The target was a TIGR04076 family protein.

Target sequence: MILIRGELHQSPMSEDRCIRDEPWHVECCVKSQTGHCAAGHKEGDEILFTEQEVKGRICISALYSMVPKVYAMIYNARFPWLKDQCVATHTCPDGLNPVTFELVRRNPVRE

Starting minibinder: GGGGGSEEAERAMAAFVQASINEMLRLAAAILEYQGDRLSKKKRRKYMERYEQYRDRAHAMEASGTATAKELTALYAEMLMFFMRMVKAVNQ

Co-folded model of the target and the binder:
Amino acid sequence: MILIRGELHQSPMSEDRCIRDEPWHVECCVKSQTGHCAAGHKEGDEILFTEQEVKGRICISALYSMVPKVYAMIYNARFPWLKDQCVATHTCPDGLNPVTFELVRRNPVRE
Amino acid sequence: GGGGGSEEAERAMAAFVQASINEMLRLAAAILEYQGDRLSKKKRRKYMERYEQYRDRAHAMEASGTATAKELTALYAEMLMFFMRMVKAVNQ
Repeated sequence: MILIRGELHQSPMSEDRCIRDEPWHVECCVKSQTGHCAAGHKEGDEILFTEQEVKGRICISALYSMVPKVYAMIYNARFPWLKDQCVATHTCPDGLNPVTFELVRRNPVRE
Repeated sequence: GGGGGSEEAERAMAAFVQASINEMLRLAAAILEYQGDRLSKKKRRKYMERYEQYRDRAHAMEASGTATAKELTALYAEMLMFFMRMVKAVNQ
């Protein structure tokens, strides 16, 4: 359940507006993992990135490597290699126990 | 556990930081190329020059084969400060 503008609502119809010029939230979700993650990540873990804070627990090495991408996504960067500008992936570079994150850019819908 | 206490762990750390630097370079280049028109010509040139300086330093360290994880981490930190400023400037 995701809050929209601080209201306790589930708004399924806002998904079709993907790109804005405003600072966004980036939802980070563990998509897969192999082996045992020392930070305790498991599929379905969620970390929320906003302009002002990080909510949730995230492996420091994964965070270190993803910050530039997440920061850019918060500020509406566009990357030509992405099929969907609102969705990126990031794999922790732990070769023994890799964790793959999906990063989804979300915000309150604005015209 | 004990799997991360070897010389392999030190090499893995350096490779991890190098990969993170390379990813930041790729992101920066794309942002400047794709959205750089939002900057004045003078600012775009200034950011591009700084990007190129970081790119050259990073490539030299990678090519040397002698950069330590500590040295690479220091470069990453410098680059991150530049990257954050550049992203904000492009998207303000």

All structures and changes in binding described here were computed, not measured.

## Round 1: Phe83

The run began with valine in place of Phe83, a helix 3 residue of the binder that rested against the target's Pro68 and Ala72. Predicted affinity decreased sharply, and the starting design remained the incumbent, the best so far. The variant could not be placed reliably on the target. Valine was probably too short to cover the nonpolar patch that the ring had reached.

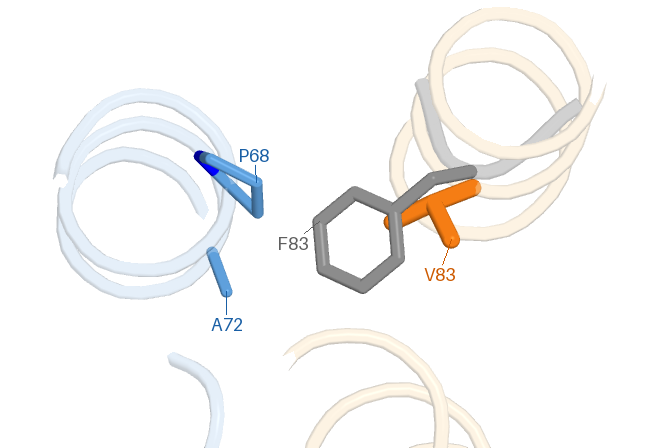
Valine (orange) in place of Phe83 (gray), with target residues Pro68 and Ala72 in blue. These views use one predicted model apiece and draw its polar contacts as dashes; the text follows the consensus of the predictions, so the two can differ.

## Round 2: Glu23 and Tyr76

Arginine went in place of Glu23, which formed a salt bridge from helix 1 to target Lys69, and leucine in place of Tyr76, which hydrogen-bonded from helix 3 to the backbone of target Tyr64. Predicted affinity was far lower. No dependable complex emerged. Charge repulsion and the missing hydroxyl were both plausible causes, but could not be separated.

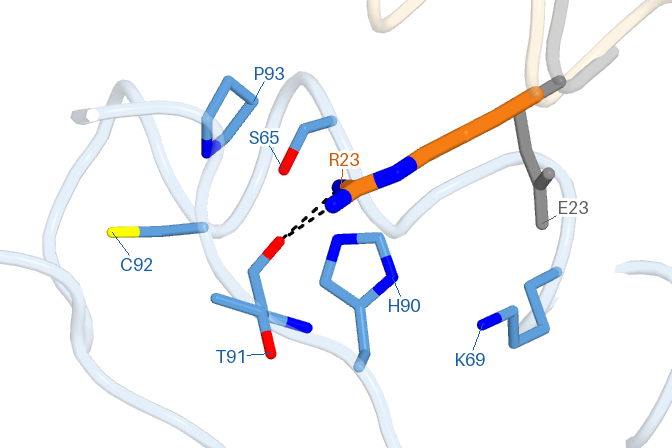
Arginine in place of Glu23, with target Ser65, Lys69 and His90 through Pro93.

## Round 3: Gln35 and Leu80

This round paired tryptophan in place of Gln35 with valine in place of Leu80. The helix 1 glutamine had hydrogen-bonded to the target backbone at Asn76, while the helix 3 leucine touched target Val67. Predicted affinity decreased steeply. The binding mode became uncertain, and either substitution could have been responsible.

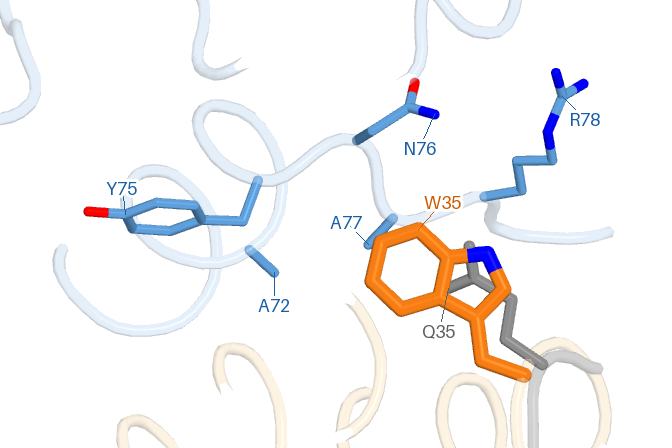
Tryptophan in place of Gln35, overlaid on the earlier pose, with target Ala72 and Tyr75 through Arg78.

## Round 4: Leu27

Tyrosine was tried in place of Leu27, which sat on helix 1 among the target's Pro68, Lys69, Phe79 and Trp81. The result was a much lower predicted affinity. Tyrosine gained a hydrogen bond to Lys69 but lost Pro68, suggesting that a close nonpolar fit mattered more here than an added polar contact.

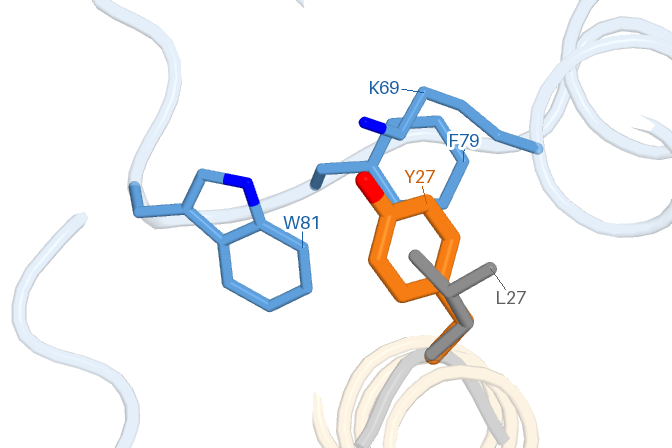
Tyrosine in place of Leu27, with the old binder overlaid on the new pose beside target Lys69, Phe79 and Trp81.

## Round 5: Val87

Next came leucine in place of Val87, a helix 3 contact for target Tyr71, Ala72 and Tyr75. Predicted affinity decreased. Leucine touched the same residues, so the contacts did not explain the loss, though its extra length may have fitted less comfortably.

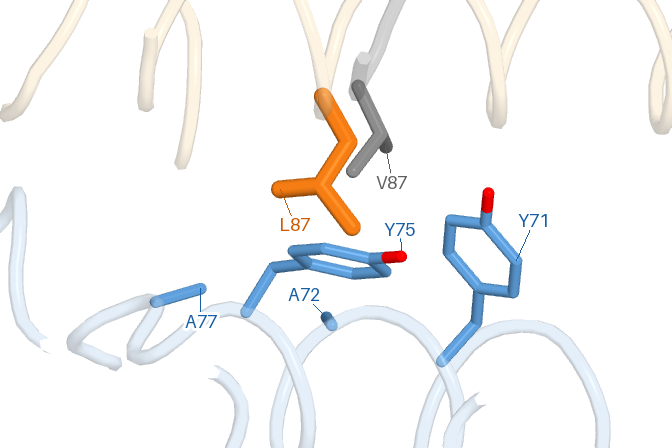
Leucine in place of Val87, with target Tyr71, Ala72, Tyr75 and Ala77.

## Round 6: Ala30

Leucine went in place of Ala30, whose methyl group on helix 1 met target Trp81. Predicted affinity was much lower, and the variant found no convincing position. A bulky side chain may have held the helix away from the target loop.

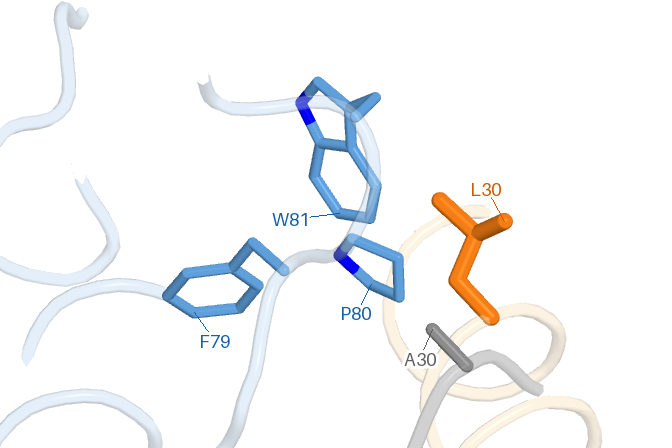
Leucine in place of Ala30, beside target Phe79, Pro80 and Trp81.

## Round 7: Leu27

Glutamine in place of Leu27 altered the contact with target Pro68, Lys69, Phe79 and Trp81. A large decrease in predicted affinity followed, with no trustworthy model of the complex. Like tyrosine, glutamine brought a polar group and a different shape to a site that seemed to prefer branched hydrocarbon.

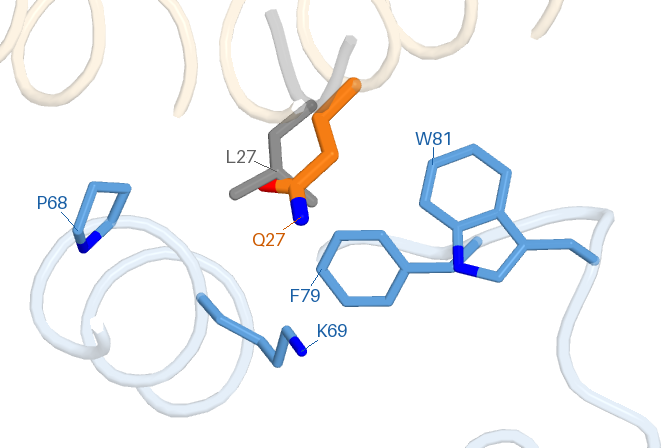
Glutamine in place of Leu27, among target Pro68, Lys69, Phe79 and Trp81.

## Round 8: Glu23

The binder received tryptophan in place of Glu23, the salt-bridge partner of target Lys69. Predicted affinity decreased greatly, and the pose was unresolved. This single substitution implicated the glutamate directly, although both lost charge and added bulk could have contributed.

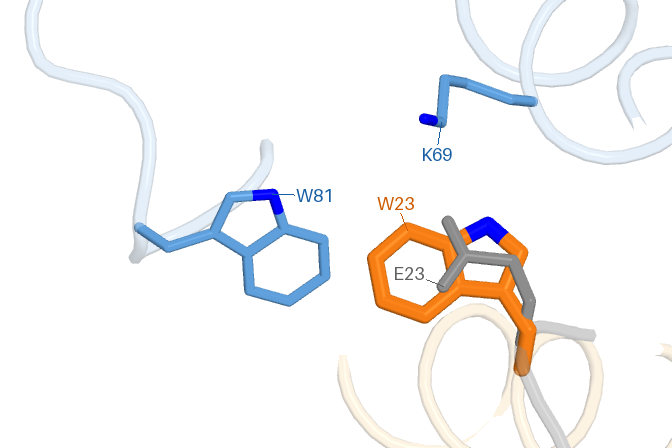
Tryptophan in place of Glu23, with target Lys69 and Trp81.

## Round 9: Met24 and Asn91

Lysine in place of Met24 accompanied leucine in place of Asn91. The methionine had touched target Pro68 from helix 1, and the asparagine had hydrogen-bonded from helix 3 to the backbone of target Tyr75. Predicted affinity was far lower. No reliable interface formed, perhaps because a charge now faced a nonpolar surface, or because leucine's side chain could not hydrogen-bond.

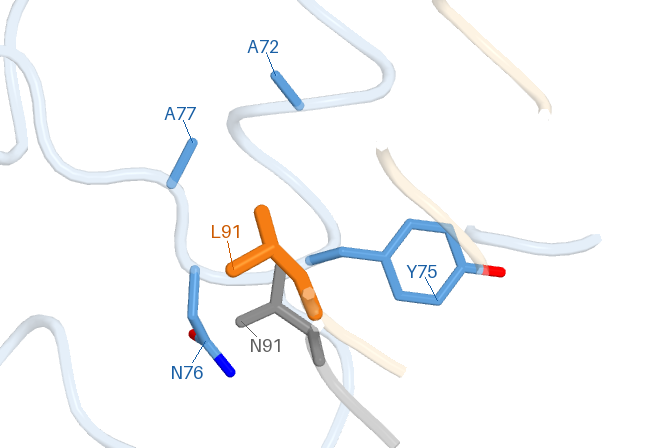
Leucine in place of Asn91, with target Ala72, Tyr75, Asn76 and Ala77.

## Round 10: Phe16

Asparagine was put in place of Phe16, a helix 1 ring lying against target Ser61, Tyr64, Ser65 and Pro93. Predicted affinity was essentially unchanged, and the substitution was not kept. Asparagine retained only Pro93, while binder Leu80 picked up target Pro68. Despite its broad contacts, the ring appeared dispensable.

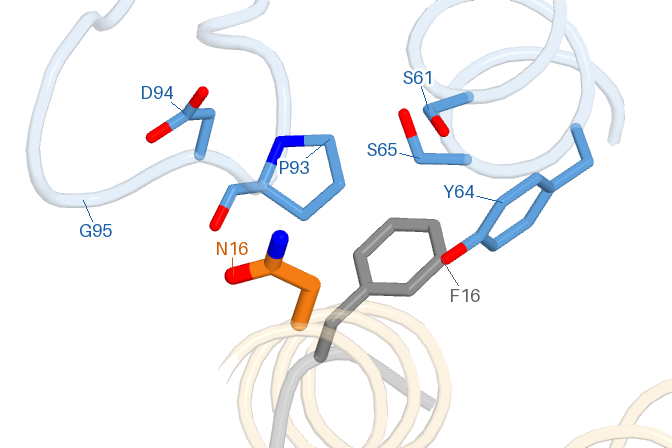
Asparagine in place of Phe16, with target residues including Ser61, Tyr64, Ser65 and Pro93.

## Round 11: Arg26 and Leu27

Methionine went in place of Arg26, which leaned on target Trp81, and serine in place of neighboring Leu27, which spanned target Pro68, Lys69, Phe79 and Trp81. Predicted affinity decreased sharply, leaving no credible pose. Losing the leucine was a likely cause given the earlier rounds, but the methionine's share was unknown.

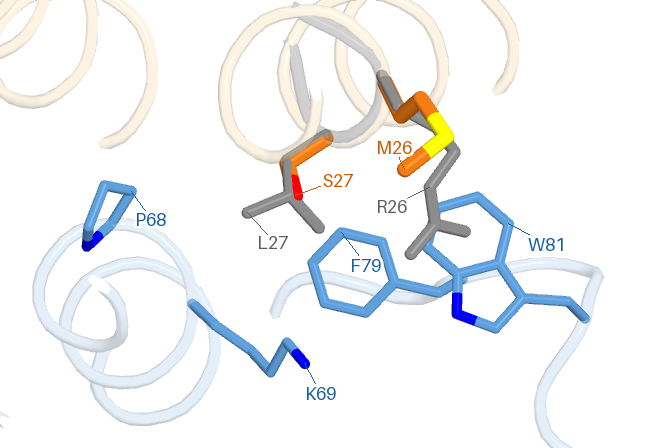
Methionine in place of Arg26 and serine in place of Leu27, overlaid on the earlier pose, with target Pro68, Lys69, Phe79 and Trp81.

## Round 12: Phe16 and Gln35

Tyrosine in place of Phe16 was combined with valine in place of Gln35. The ring's target partners had included Tyr64 and Pro93, and the glutamine's were Asn76 and Ala77. Predicted affinity was much lower, and the placement was doubtful. Valine could not supply glutamine's hydrogen bond, though the tyrosine might also have interfered.

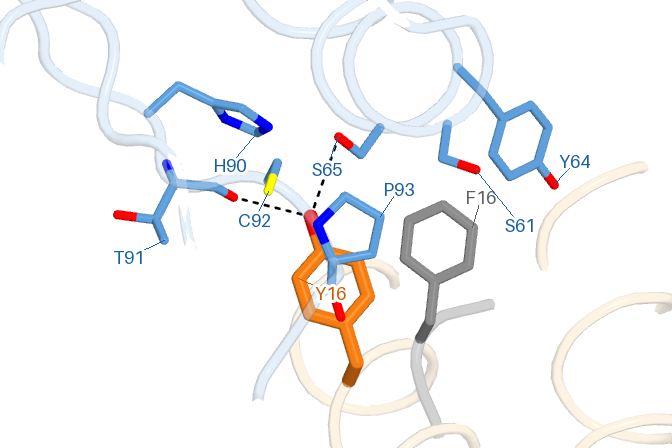
Tyrosine in place of Phe16, with target Ser61, Tyr64, Ser65 and His90 through Pro93.

## Round 13: Tyr34

Methionine was tried in place of Tyr34, a helix 1 residue with no consistent target contact. Predicted affinity increased, and this variant replaced the starting design as the incumbent.

Met34 reached Arg78 and Pro80 in the target loop, and binder Ala30 also met Pro80. The flexible, nonpolar methionine probably settled against the loop more readily than the rigid ring. That apparently outweighed changes elsewhere: binder Arg26 approached the similarly charged target Lys69, and binder Phe16 and Leu80 lost touch with target Ser65 and Val67, respectively.

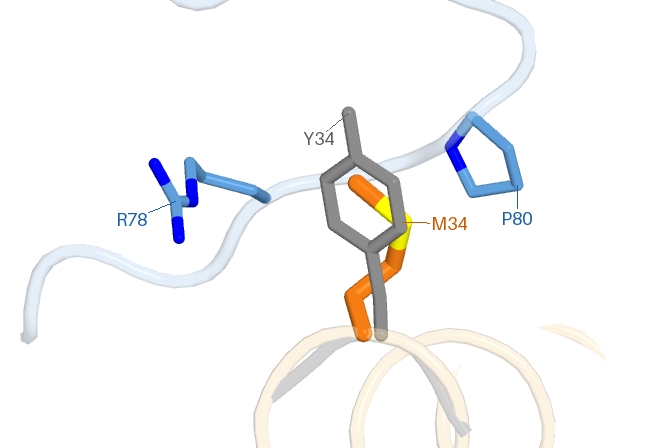
Methionine in place of Tyr34, with the old binder overlaid on the new pose beside target Arg78 and Pro80.

## Round 14: Gln35

Tyrosine went in place of Gln35, which now hydrogen-bonded to the target backbone at both Asn76 and Arg78. Predicted affinity was far lower than the incumbent's. Tyrosine kept the Arg78 bond but lost Asn76 and Ala77, while binder Ala30 and Ile31 parted from target Pro80 and Ala77, respectively. The slimmer glutamine seemed to let the loop lie closer.

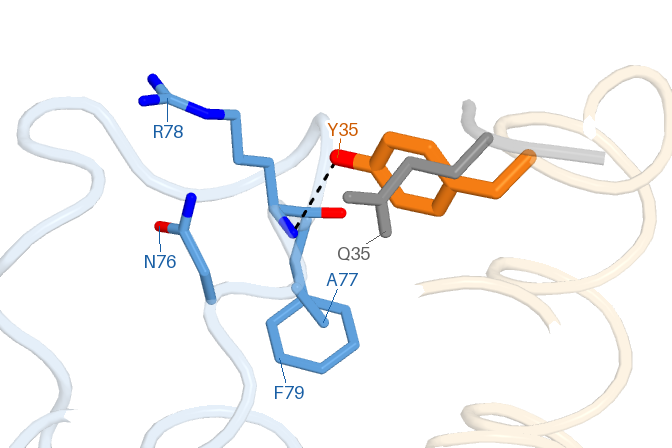
Tyrosine in place of Gln35, with target Asn76 through Phe79.

## Round 15: Val87

Arginine was introduced in place of Val87, which still touched target Tyr71, Ala72 and Tyr75. Predicted affinity decreased heavily, and no clear binding mode remained. A long, charged side chain was probably ill suited to this compact, largely nonpolar site.

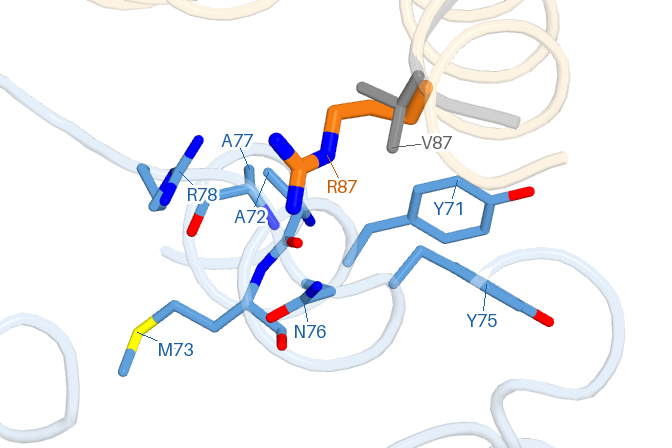
Arginine in place of Val87, overlaid on the earlier pose, with target residues including Tyr71, Ala72 and Tyr75.

## Round 16: Val87

Phenylalanine in place of Val87 presented a ring to the same target residues. Predicted affinity was far lower, with the complex poorly defined. Leucine, arginine and phenylalanine all exceeded valine in size, so limited room was the simplest shared explanation.

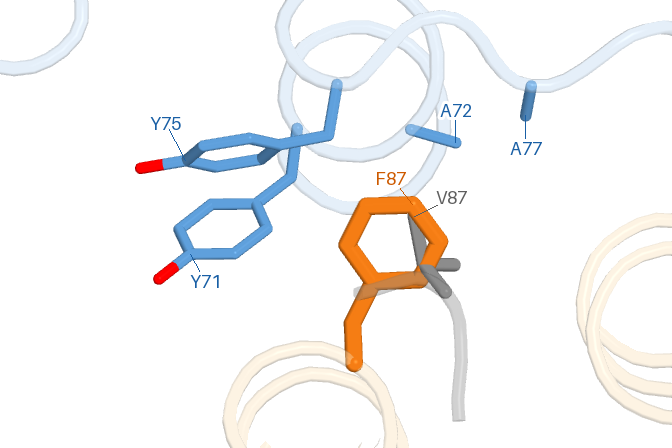
Phenylalanine in place of Val87, with target Tyr71, Ala72, Tyr75 and Ala77.

## Round 17: Ala30

Glycine went in place of Ala30, then in contact with target Pro80 and Trp81. Predicted affinity was higher, and Gly30 joined Met34 in the incumbent.

Glycine only grazed target Arg78, Pro80 and Trp81, but binder Glu33 gained target Pro80, and Met34 gained target Phe79. Although glycine usually costs a helix some stability, removing the methyl may have let its neighbors approach the loop. That reading also fitted the loss with leucine here.

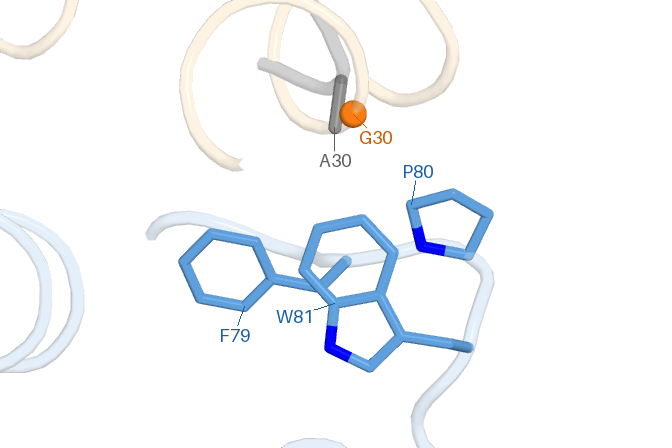
Glycine in place of Ala30, beside target Phe79, Pro80 and Trp81.

## Round 18: Ser20 and Lys88

Asparagine in place of Ser20 came with arginine in place of Lys88. In the incumbent, the helix 1 serine touched target Tyr64 and the helix 3 lysine touched target Tyr75. Predicted affinity increased, and both substitutions were carried forward.

Each kept its old partner, with Asn20 adding target Ser65 and Arg88 adding target Tyr71. Binder Tyr76 lost its hydrogen bond to the target backbone. Broader packing may have compensated, since arginine's flat guanidinium suits aromatic neighbors, but neither substitution could be credited alone.

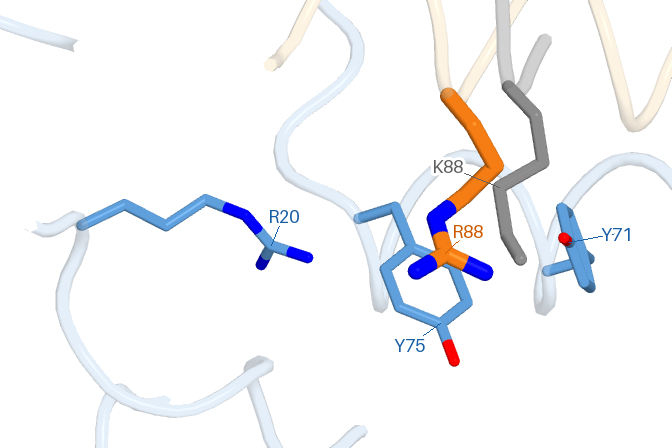
Arginine in place of Lys88, with the target's Arg20, Tyr71 and Tyr75.

## Round 19: Tyr76

Phenylalanine was tried in place of Tyr76, which still lay against target Tyr64. Predicted affinity stayed about level, and the incumbent was retained. The new ring kept Tyr64, and both it and binder Leu80 reached target Pro68. With its hydrogen bond already gone, the hydroxyl apparently contributed little.

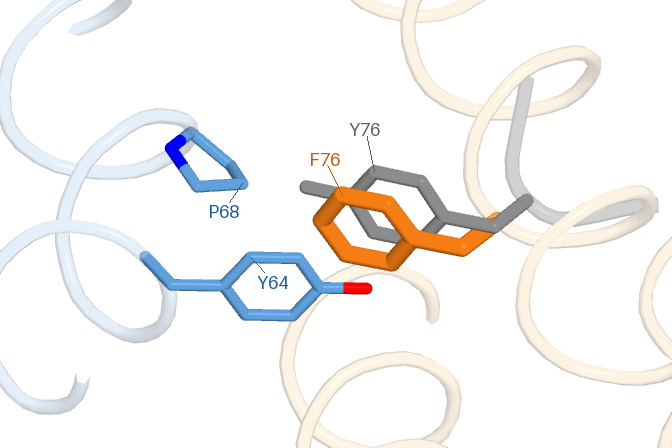
Phenylalanine in place of Tyr76, with target Tyr64 and Pro68.

## The resulting design

The best design carried Asn20, Gly30, Met34 and Arg88. Its predicted affinity was far higher than the starting design's, and its interface was modelled with confidence.

Final sequence: GGGGGSEEAERAMAAFVQANINEMLRLAAGILEMQGDRLSKKKRRKYMERYEQYRDRAHAMEASGTATAKELTALYAEMLMFFMRMVRAVNQ

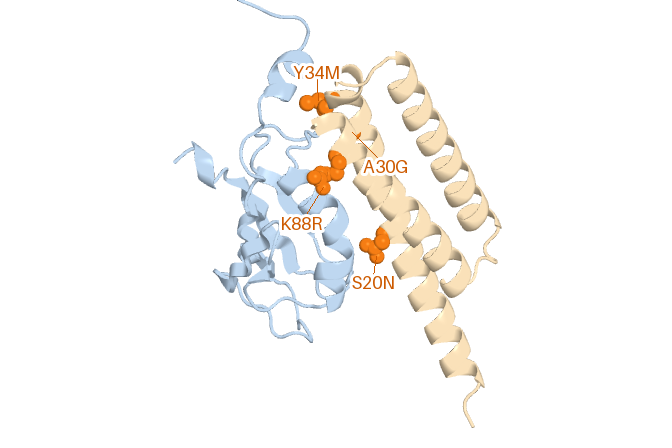
The final complex, with the target pale blue, the binder pale orange and side chains differing from the start as orange spheres.

On the binder's helix 1, the predictions favored glutamate at 23 opposite target Lys69, and leucine at 27 among target Pro68, Phe79 and Trp81. Along the target loop from Asn76 to Trp81, they favored minimal bulk at binder position 30, a flexible methionine at 34 and glutamine at 35 for hydrogen bonds to the backbone.

On helix 3, they favored phenylalanine at 83 over target Pro68 and Ala72, and a compact valine at 87 beside target Tyr71 and Tyr75. Binder Asn20 and Arg88 were supported only as a pair, as was keeping Met24 and Asn91. Position 16 tolerated asparagine, and position 76 phenylalanine.

The changes to avoid, by these predictions, were enlarging binder positions 30, 35 or 87, shrinking 83, putting polar groups at 27 and giving up the acid at 23.